An aspartate on a helix of the target, a DUF3806 domain-containing protein from Micromonosporaceae, sits amid proline, leucine and valine side chains. It offers hydrogen bonds on a largely nonpolar face, and the starting nanobody lays its first antigen-binding loop, CDR1, across it. Nothing here is measured: the structures are computed, and each change in binding reflects how a structure prediction model rates that variant's interface.

Target: MTTIEQIDGVDRGDPPHDSSTLVRRCTTLRRKSLDRFTPEDLRIMLGQREAVPILLPLAVDMLVDNPLAEGDFYPGDLLMTVLRLPSSTWVTLQDGRRRLTAAVAAVDLDPADLPPEVIDAVATAKQNSV

Starting nanobody: QVQLVESGGGLVQVGGSLRLSCVVSGSKAGLSLIGWYRQAPGKRREMVADIVGVGFKNYAGSVKGRFTISRDNAKKTSYLQMNNVKPEDTGVYYCRLLLGRTYWGQGTQVTVSS

Predicted structure:
Amino acid sequence: MTTIEQIDGVDRGDPPHDSSTLVRRCTTLRRKSLDRFTPEDLRIMLGQREAVPILLPLAVDMLVDNPLAEGDFYPGDLLMTVLRLPSSTWVTLQDGRRRLTAAVAAVDLDPADLPPEVIDAVATAKQNSV
Amino acid sequence: QVQLVESGGGLVQVGGSLRLSCVVSGSKAGLSLIGWYRQAPGKRREMVADIVGVGFKNYAGSVKGRFTISRDNAKKTSYLQMNNVKPEDTGVYYCRLLLGRTYWGQGTQVTVSS
């Protein structure tokens, strides 16, 4: 199955022995089959702005289907990572951004079940979809 | 319920062409990881082609230069154009979509005859 390394043709080799856990994880994920990527894999890579043209469309589509997709931390942790990406990142993905906003706006808020930052993101999306 | 429905399979002569279609329904997501797989009798299912992200296309070596994958996000449809088909292209062709989990179509039979 297709990997990031196969798509962009860049072989970064094994990570240096003294590299951080995060650098090692990102390096390993470049060789991971994309069909096995989890929400946590996407959260890690997009948080580090790794392989964005490959991964952001995948994350957006996953989040349109389930805005509260959860990595390792909380429901919506992937969403929050994606929403923090700079506006310049979205230039070629405006339709995806619009679909994501609509999906987030449709989330049924239950404050007892969601982290405050996720609640704020949903509320913002509801305001902007008027 | 996300559903994938393949069509366009059938009988084709060696050297001929065939176009397969996969229509995705039940989701508003795009087709950011959609692909085609095939399974010949007695063999494992194998990747044929996929489209990833903003439009990166990948092909199995055995079909490169002969098959072309495409997608139309507005129609929620992926296509596999099969040109210069060979007997070894015979099999059931499956559409696959990744949306946090994997979805498969039912498959469409392609039979290459001389």
């Amino acid at each position: 199955m297709t990997t990031i390394e196969q798509i962009d043709g860049v072989d970064r080799g094994d990570p240096p022995h003294d590299s951080s856990t995060l650098v090692r994880r990102c390096t390993t994920l470049r060789r991971k089959s994309l069909d096995r990527f989890t929400p946590e894999d996407l959260r890690i890579m997009l948080g580090q702005r790794e392989a964005v043209p490959i991964l952001l469309p995948l994350a957006v589509d996953m989040l349109v289907d389930n805005p509260l997709a959860e990595g390792d931390f909380y429901p919506g942790d992937l969403l929050m990572t994606v929403l923090r990406l700079p506006s310049s990142t979205w230039v070629t993905l405006q339709d995806g951004r619009r679909r994501l906003t609509a999906a987030v706006a449709a989330v049924d808020l239950d404050p007892a079940d969601l982290p405050p930052e996720v609640i704020d993101a949903v509320a913002t999306a509801k305001q902007n979809s008027v | 319920q996300v559903q994938l429905v393949e069509s366009g399979g059938g009988l084709v002569q060696v050297g001929g062409s065939l176009r397969l279609s996969c229509v995705v329904s039940g989701s508003k997501a795009g087709l950011s990881l959609i692909g085609w797989y095939r399974q010949a009798p007695g063999k494992r299912r194998e990747m044929v082609a996929d489209i990833v992200g903003v439009g990166f296309k990948n092909y199995a070596g055995s079909v490169k230069g002969r098959f072309t994958i495409s997608r139309d996000n507005a129609k929620k449809t992926s296509y596999l154009q099969m040109n210069n088909v060979k007997p070894e292209d015979t099999g059931v062709y499956y559409c696959r979509l990744l949306l946090g989990r994997t979805y498969w179509g039912q498959g469409t039979q392609v039979t290459v005859s001389s």

Numbering runs sequentially along each chain, and all mutations are in the nanobody. At the outset, its Gly30 and Ser32 hydrogen-bond to that aspartate, Asp61. CDR2 covers the target's Ile7, Pro53 and Ile54, while Arg96 of CDR3 forms a salt bridge with target Asp35.

## Trial 1

Leu31Arg and Leu33Pro in CDR1 accompany Asn58His in CDR2. Leu31 grazes target Asp61, Leu33 rests on target Leu34 and Leu58, and Asn58 meets target Thr2. The combination is predicted to diminish binding sharply, leaving no reliable pose. Proline may distort CDR1, though its effect is not isolated.

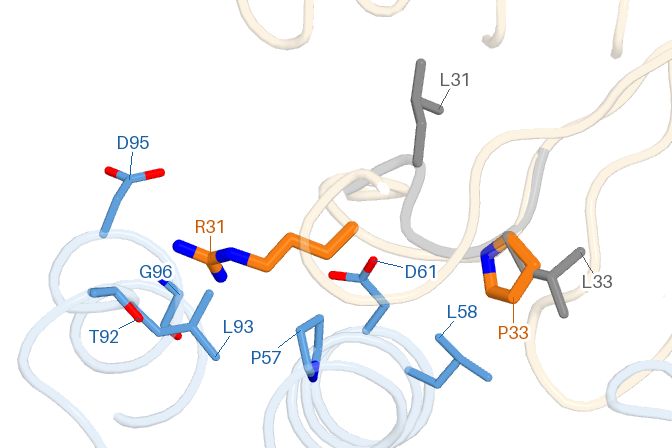
Leu33Pro and Leu31Arg are overlaid on the earlier pose near target Pro57, Leu58 and Asp61, with old side chains gray, new ones orange and target residues blue. Here and below, any dashes link polar atoms that lie close in one sampled model; the text counts only contacts that most of the models share.

## Trial 2

Ser32Ile, Val52Gly and Gly100Leu alter one residue in each CDR. Ser32 hydrogen-bonds to target Asp61 and the Pro57 backbone, Val52 contacts target Ile7 and Leu34, and Gly100 brushes target Met62. The modelled interaction gets much weaker, and the nanobody cannot be placed with confidence. Losing either the serine hydroxyl or the valine's nonpolar bulk could be responsible.

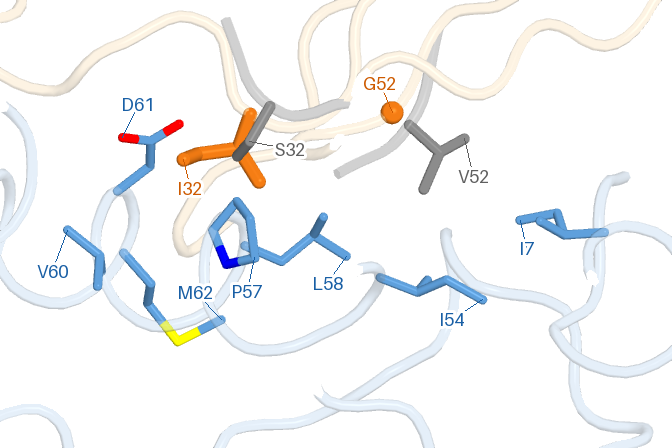
Ser32Ile and Val52Gly are superimposed on the earlier pose beside target Ile7, Pro57 and Asp61.

## Trial 3

Leu31Val shortens a CDR1 residue that only skims target Asp61. Predicted binding is essentially unchanged, and the starting design remains the running best. Val31 hydrogen-bonds to Asp61 through its backbone, so the side chain probably matters little here.

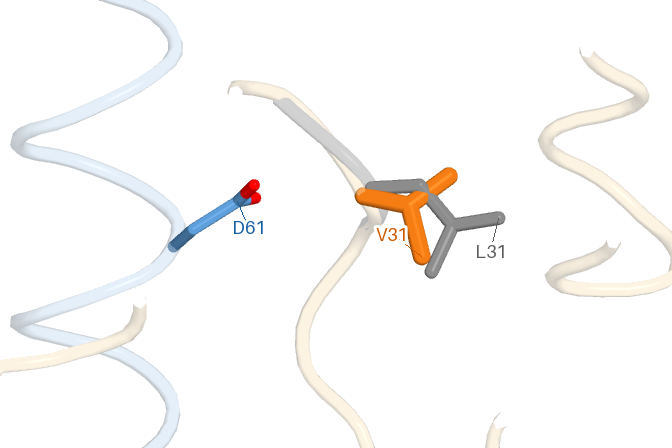
Leu31Val is shown with target Asp61.

## Trial 4

Thr102Ile replaces a CDR3 residue that has no steady contact with the target. It is expected to enhance affinity and becomes the running best. Ile102 lightly touches target Asp35, while the nanobody's Arg96 keeps its salt bridge to that residue but loses its packing there. Such small contact changes do not clearly explain the gain.

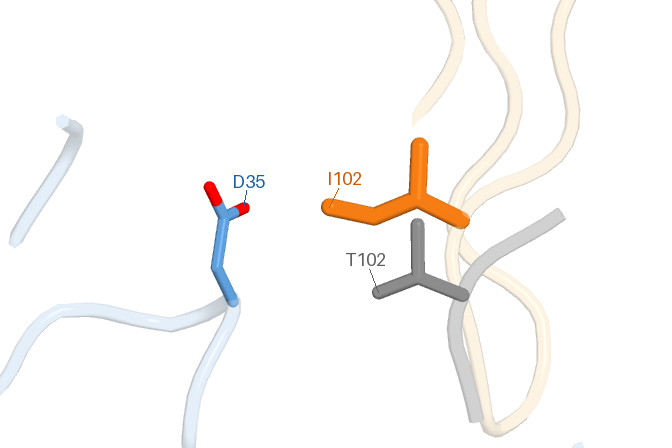
Thr102Ile appears beside target Asp35.

## Trial 5

Lys28Arg and Leu33Asn in CDR1 join Asn58Lys in CDR2. The Lys28 backbone hydrogen-bonds to target Arg99, Leu33 lies against target Leu58, and Asn58 grazes target Thr2 and Ile7. The modelled interaction gets stronger, and all three carry forward. Arg28 keeps the backbone bond, Asn33 scarcely reaches Leu58, and Lys58 hydrogen-bonds to target Gln6. That new bond may offset the lost packing, but no mutation can be credited alone.

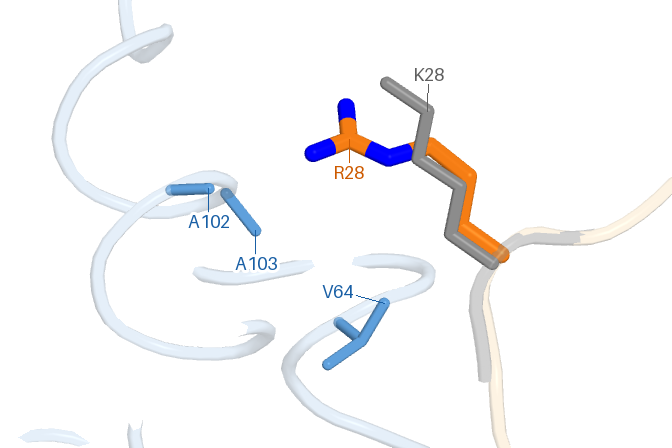
Lys28Arg is drawn near target Val64, Ala102 and Ala103.

## Trial 6

Gly30Leu in CDR1 and Leu99Phe in CDR3 enlarge two residues at target Asp61. Gly30 bonds to it through the backbone, and Leu99 leans on it. The pair is expected to reduce affinity greatly, and no dependable pose emerges. Either larger side chain might crowd the aspartate.

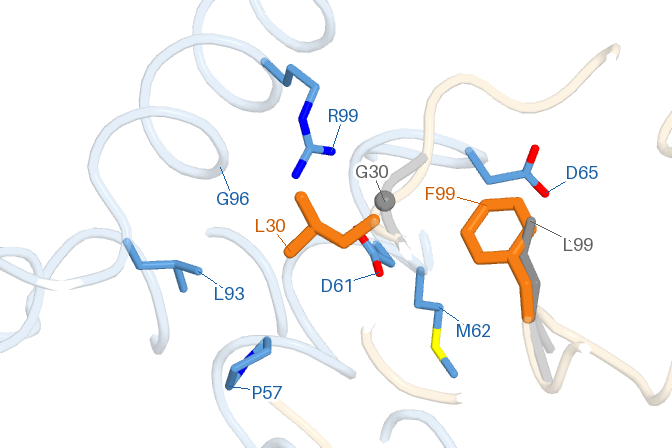
Leu99Phe and Gly30Leu are laid onto the earlier pose around target Pro57, Asp61 and Asp65.

## Trial 7

Val52Phe puts an aromatic ring in CDR2, where valine touches target Ile7. This is predicted to boost binding, giving a new running best. Phe52 spans target Thr2, Ile7 and Leu34, apparently filling nonpolar space that valine leaves open. The gain comes even though the nanobody's Lys58 loses its bond to target Gln6, and Ser32 its packing against target Leu58.

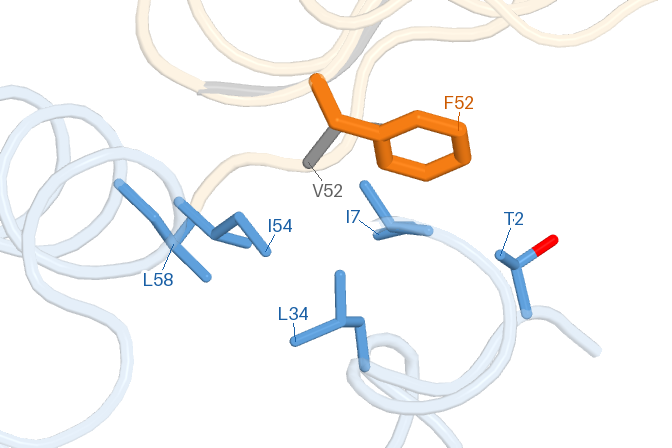
Val52Phe is shown among target Thr2, Ile7, Leu34, Ile54 and Leu58.

## Trial 8

Arg28Lys and Ala29Ser in CDR1 come with Leu98Ile in CDR3. Arg28 skims target Val64, Asp65, Arg99 and Ala103; Ala29 contacts target Asp61; and Leu98 nestles against target Leu34, Asp35 and Leu58. The modelled interaction gets far weaker, with no credible pose. Earlier designs tolerate Lys28, so suspicion falls on the serine or on isoleucine, whose branch near the backbone may fit poorly.

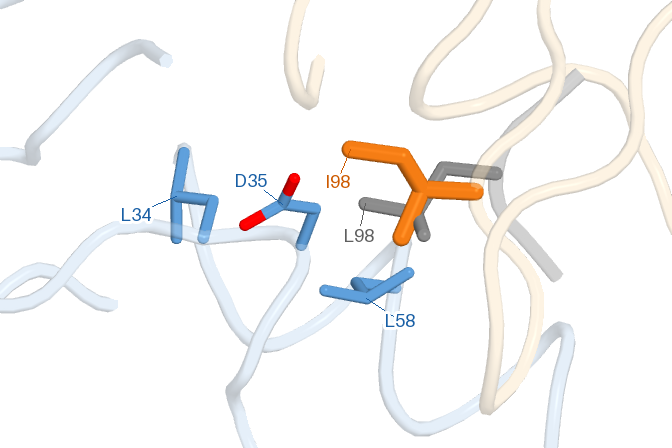
Leu98Ile appears with target Leu34, Asp35 and Leu58.

## Trial 9

Lys58Phe changes a CDR2 residue in faint contact with target Thr2 and Gln6. Leu98Gly removes the CDR3 side chain lying on target Leu34, Asp35 and Leu58. Together they are predicted to diminish binding severely, and the pose becomes uncertain. Glycine likely leaves a gap, although the new ring may also suit its polar neighbors badly.

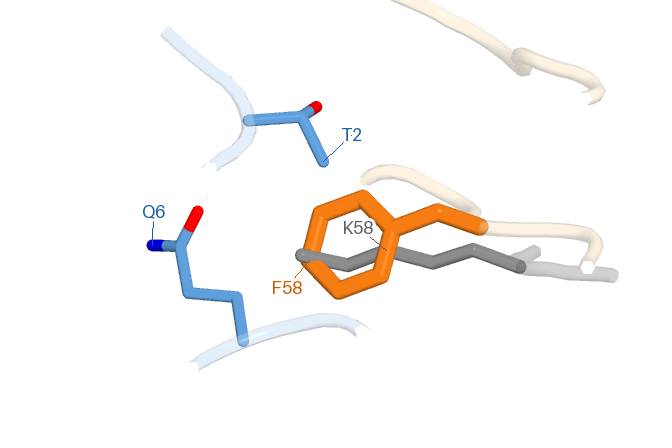
Lys58Phe is drawn beside target Thr2 and Gln6.

## Trial 10

Ala29Ser, Val54Gly and Leu98Gly touch all three CDRs. Ala29 meets target Asp61, Val54 rests on target Pro53 and shares a backbone hydrogen bond with it, and Leu98 covers target Leu34, Asp35 and Leu58. The set is expected to reduce affinity substantially. Ser29 adds a hydrogen bond to Asp61, and Gly54 keeps the backbone bond. However, both glycines give up packing, and the nanobody's Phe56 slips off Pro53. The lost nonpolar contact probably outweighs the added bonding.

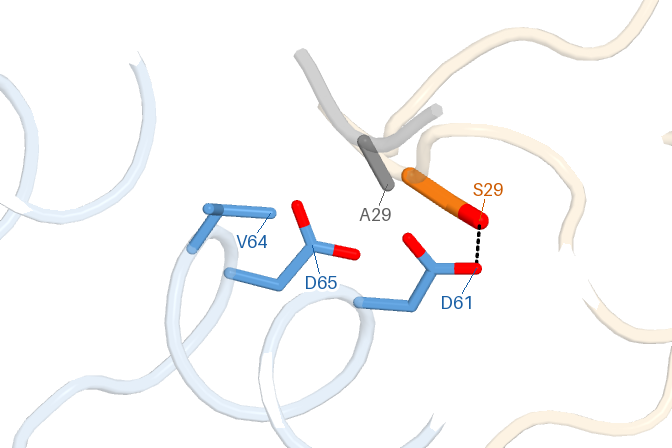
Ala29Ser is shown near target Asp61, Val64 and Asp65.

## Trial 11

Ala29Gly trims a CDR1 residue resting on target Asp61, while Gly100Phe adds a ring where CDR3 just reaches target Met62. The modelled interaction strengthens, and both enter the running best. Phe100 lies against Met62 and the target's loop residues Asn66 and Ala69. Gly29 makes only light contacts, but the neighboring Arg28 gains a backbone bond to target Asp65. Broader packing and a closer fit of CDR1 may both contribute.

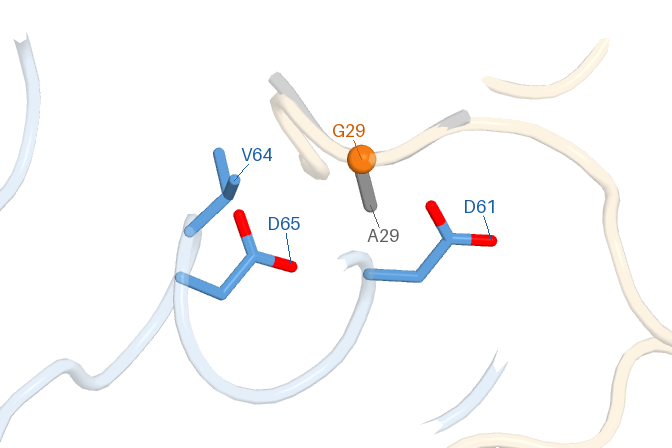
Ala29Gly appears alongside target Asp61, Val64 and Asp65.

## Trial 12

Asn33Tyr in CDR1 accompanies Leu99Asn and Phe100Leu in CDR3. Asn33 brushes target Leu34 and Leu58, Leu99 contacts target Asp61, and Phe100 covers target Met62, Asn66 and Ala69. A large drop in binding is predicted. The pose shifts: Leu100 meets target Pro67 and Asp108, while the nanobody's Phe52 and Leu98 leave Leu34. Extra bulk at 33 or reduced nonpolar surface in CDR3 could explain the move.

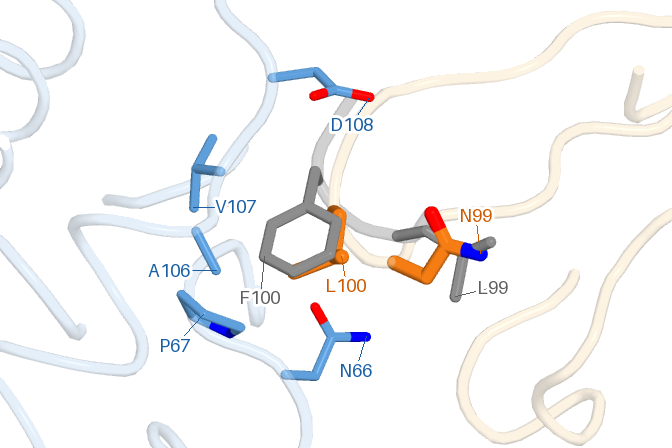
Phe100Leu and Leu99Asn are shown near target Asn66, Pro67 and Asp108, with the old binder laid onto the new pose.

## Trial 13

Gly29Leu and Ser32Lys in CDR1 combine with Leu99Phe in CDR3. All three original residues touch target Asp61, and Ser32 also hydrogen-bonds to the backbone of target Pro57 and Leu58. The modelled interaction weakens greatly. In a different pose, Leu29 has no steady partner, and Lys32 and Phe99 only graze the region around target Asn66. The snug fit at Asp61 seems unable to accommodate this much bulk, even with a complementary charge.

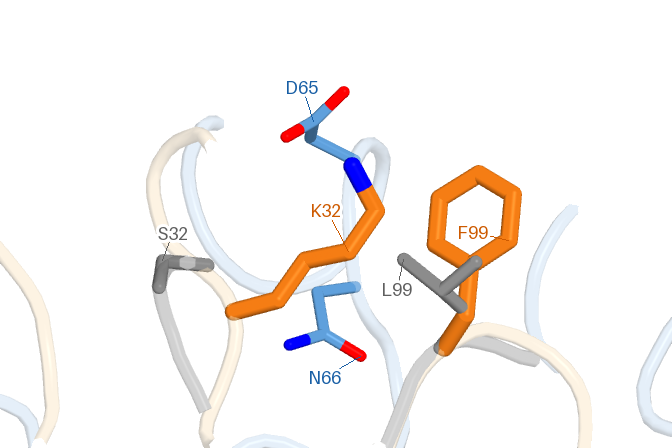
Leu99Phe and Ser32Lys are drawn by target Asp65 and Asn66, with the old binder superimposed on the new pose.

## Trial 14

Ile102Tyr enlarges a CDR3 residue that now sits against target Asp35. It is expected to reduce affinity markedly. Tyr102 still rests on Asp35, so the contacts do not account for the loss.

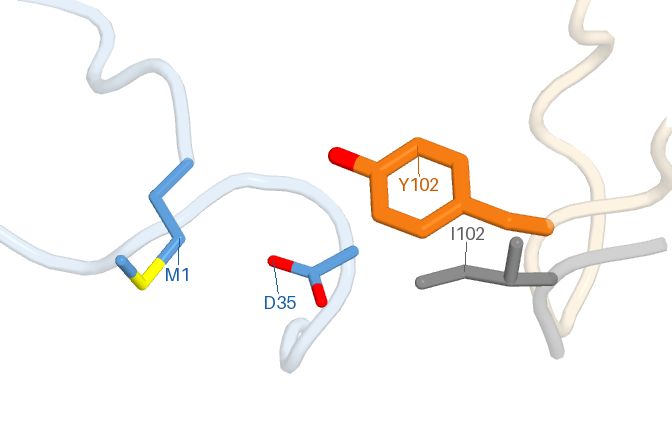
Ile102Tyr is shown with target Met1 and Asp35.

## Trial 15

Leu98Met and Leu99Arg replace adjacent CDR3 leucines, the first on target Leu34 and Asp35 and the second on target Asp61. The pair is predicted to diminish binding. Met98 retains its partners, while Arg99 contacts target Asp61 and Met62 and forms a salt bridge with Asp65. Ordering two flexible side chains and stripping water from the charges may cost more than the bridge returns.

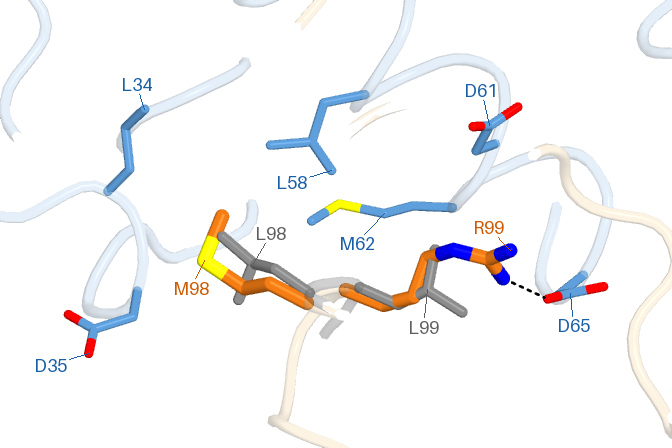
Leu99Arg and Leu98Met appear with target Leu34, Asp35, Asp61 and Asp65.

## Trial 16

Phe56Glu exchanges a CDR2 ring lying across target Ile7, Pro53 and Ile54 for a carboxylate. The modelled interaction gets much weaker. Glu56 keeps only the Ile7 contact, probably because a smaller, charged group cannot cover this hydrophobic patch.

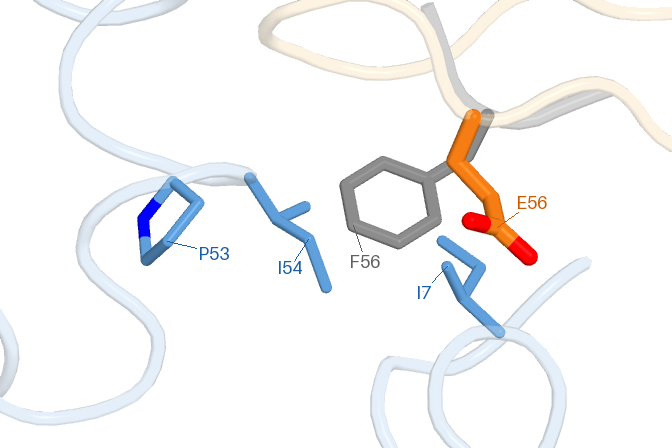
Phe56Glu is drawn against target Ile7, Pro53 and Ile54.

## Trial 17

Phe52Asp places a short acidic side chain where CDR2 meets target Thr2, Ile7 and Leu34. Expected affinity falls steeply, and no trustworthy pose remains. Aspartate presumably gives up the ring's packing and brings a charge into nonpolar surroundings.

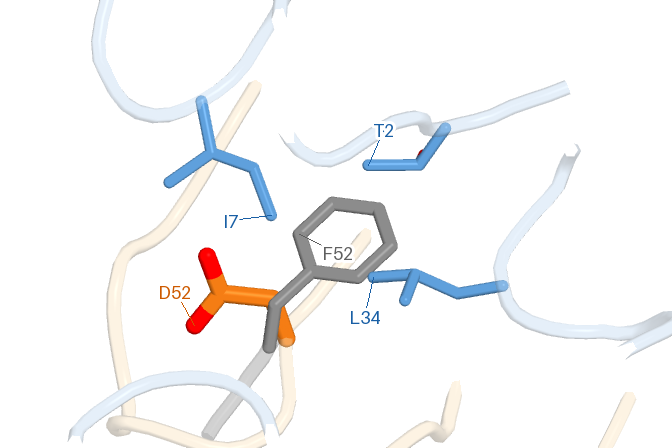
Phe52Asp is shown near target Thr2, Ile7 and Leu34.

## What the target favors

The overall best design comes from trial 11 and carries Lys28Arg, Ala29Gly, Leu33Asn, Val52Phe, Asn58Lys, Gly100Phe and Thr102Ile. Its modelled interface is confident, and it is predicted to bind far more strongly than the starting nanobody.

Final nanobody: QVQLVESGGGLVQVGGSLRLSCVVSGSRGGLSNIGWYRQAPGKRREMVADIFGVGFKKYAGSVKGRFTISRDNAKKTSYLQMNNVKPEDTGVYYCRLLLFRIYWGQGTQVTVSS

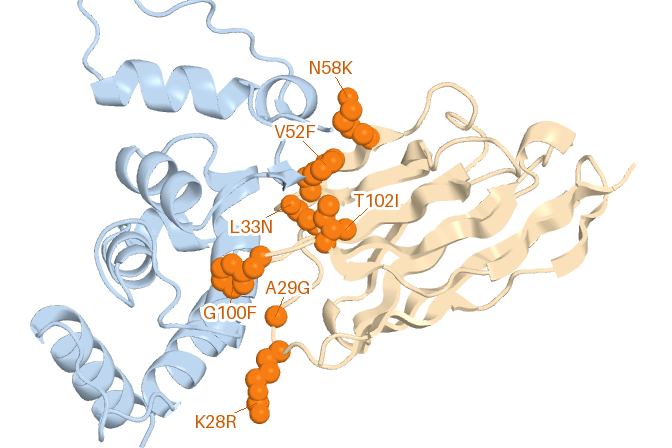
The final complex shows the target in pale blue and the nanobody in pale orange, with side chains that differ from the start as orange spheres.

The predictions favor aromatic rings at nanobody positions 52 and 56, covering the target's Ile7, Leu34, Pro53 and Ile54. This is the firmest lesson, since single mutations test both positions. Around target Asp61 they favor small CDR1 residues, with Gly30 and Ser32 supplying hydrogen bonds, although that evidence comes from combined mutations.

In CDR3, the preferred design keeps Arg96 paired with target Asp35 and Ile102 beside it. It retains leucines at 98 and 99, which are only ever replaced alongside other changes, and extends Phe100 toward target Met62 and Ala69.

The predictions argue against acidic residues at 52 or 56, tyrosine at 102, added bulk around target Asp61, and trading nonpolar packing for an extra hydrogen bond or salt bridge.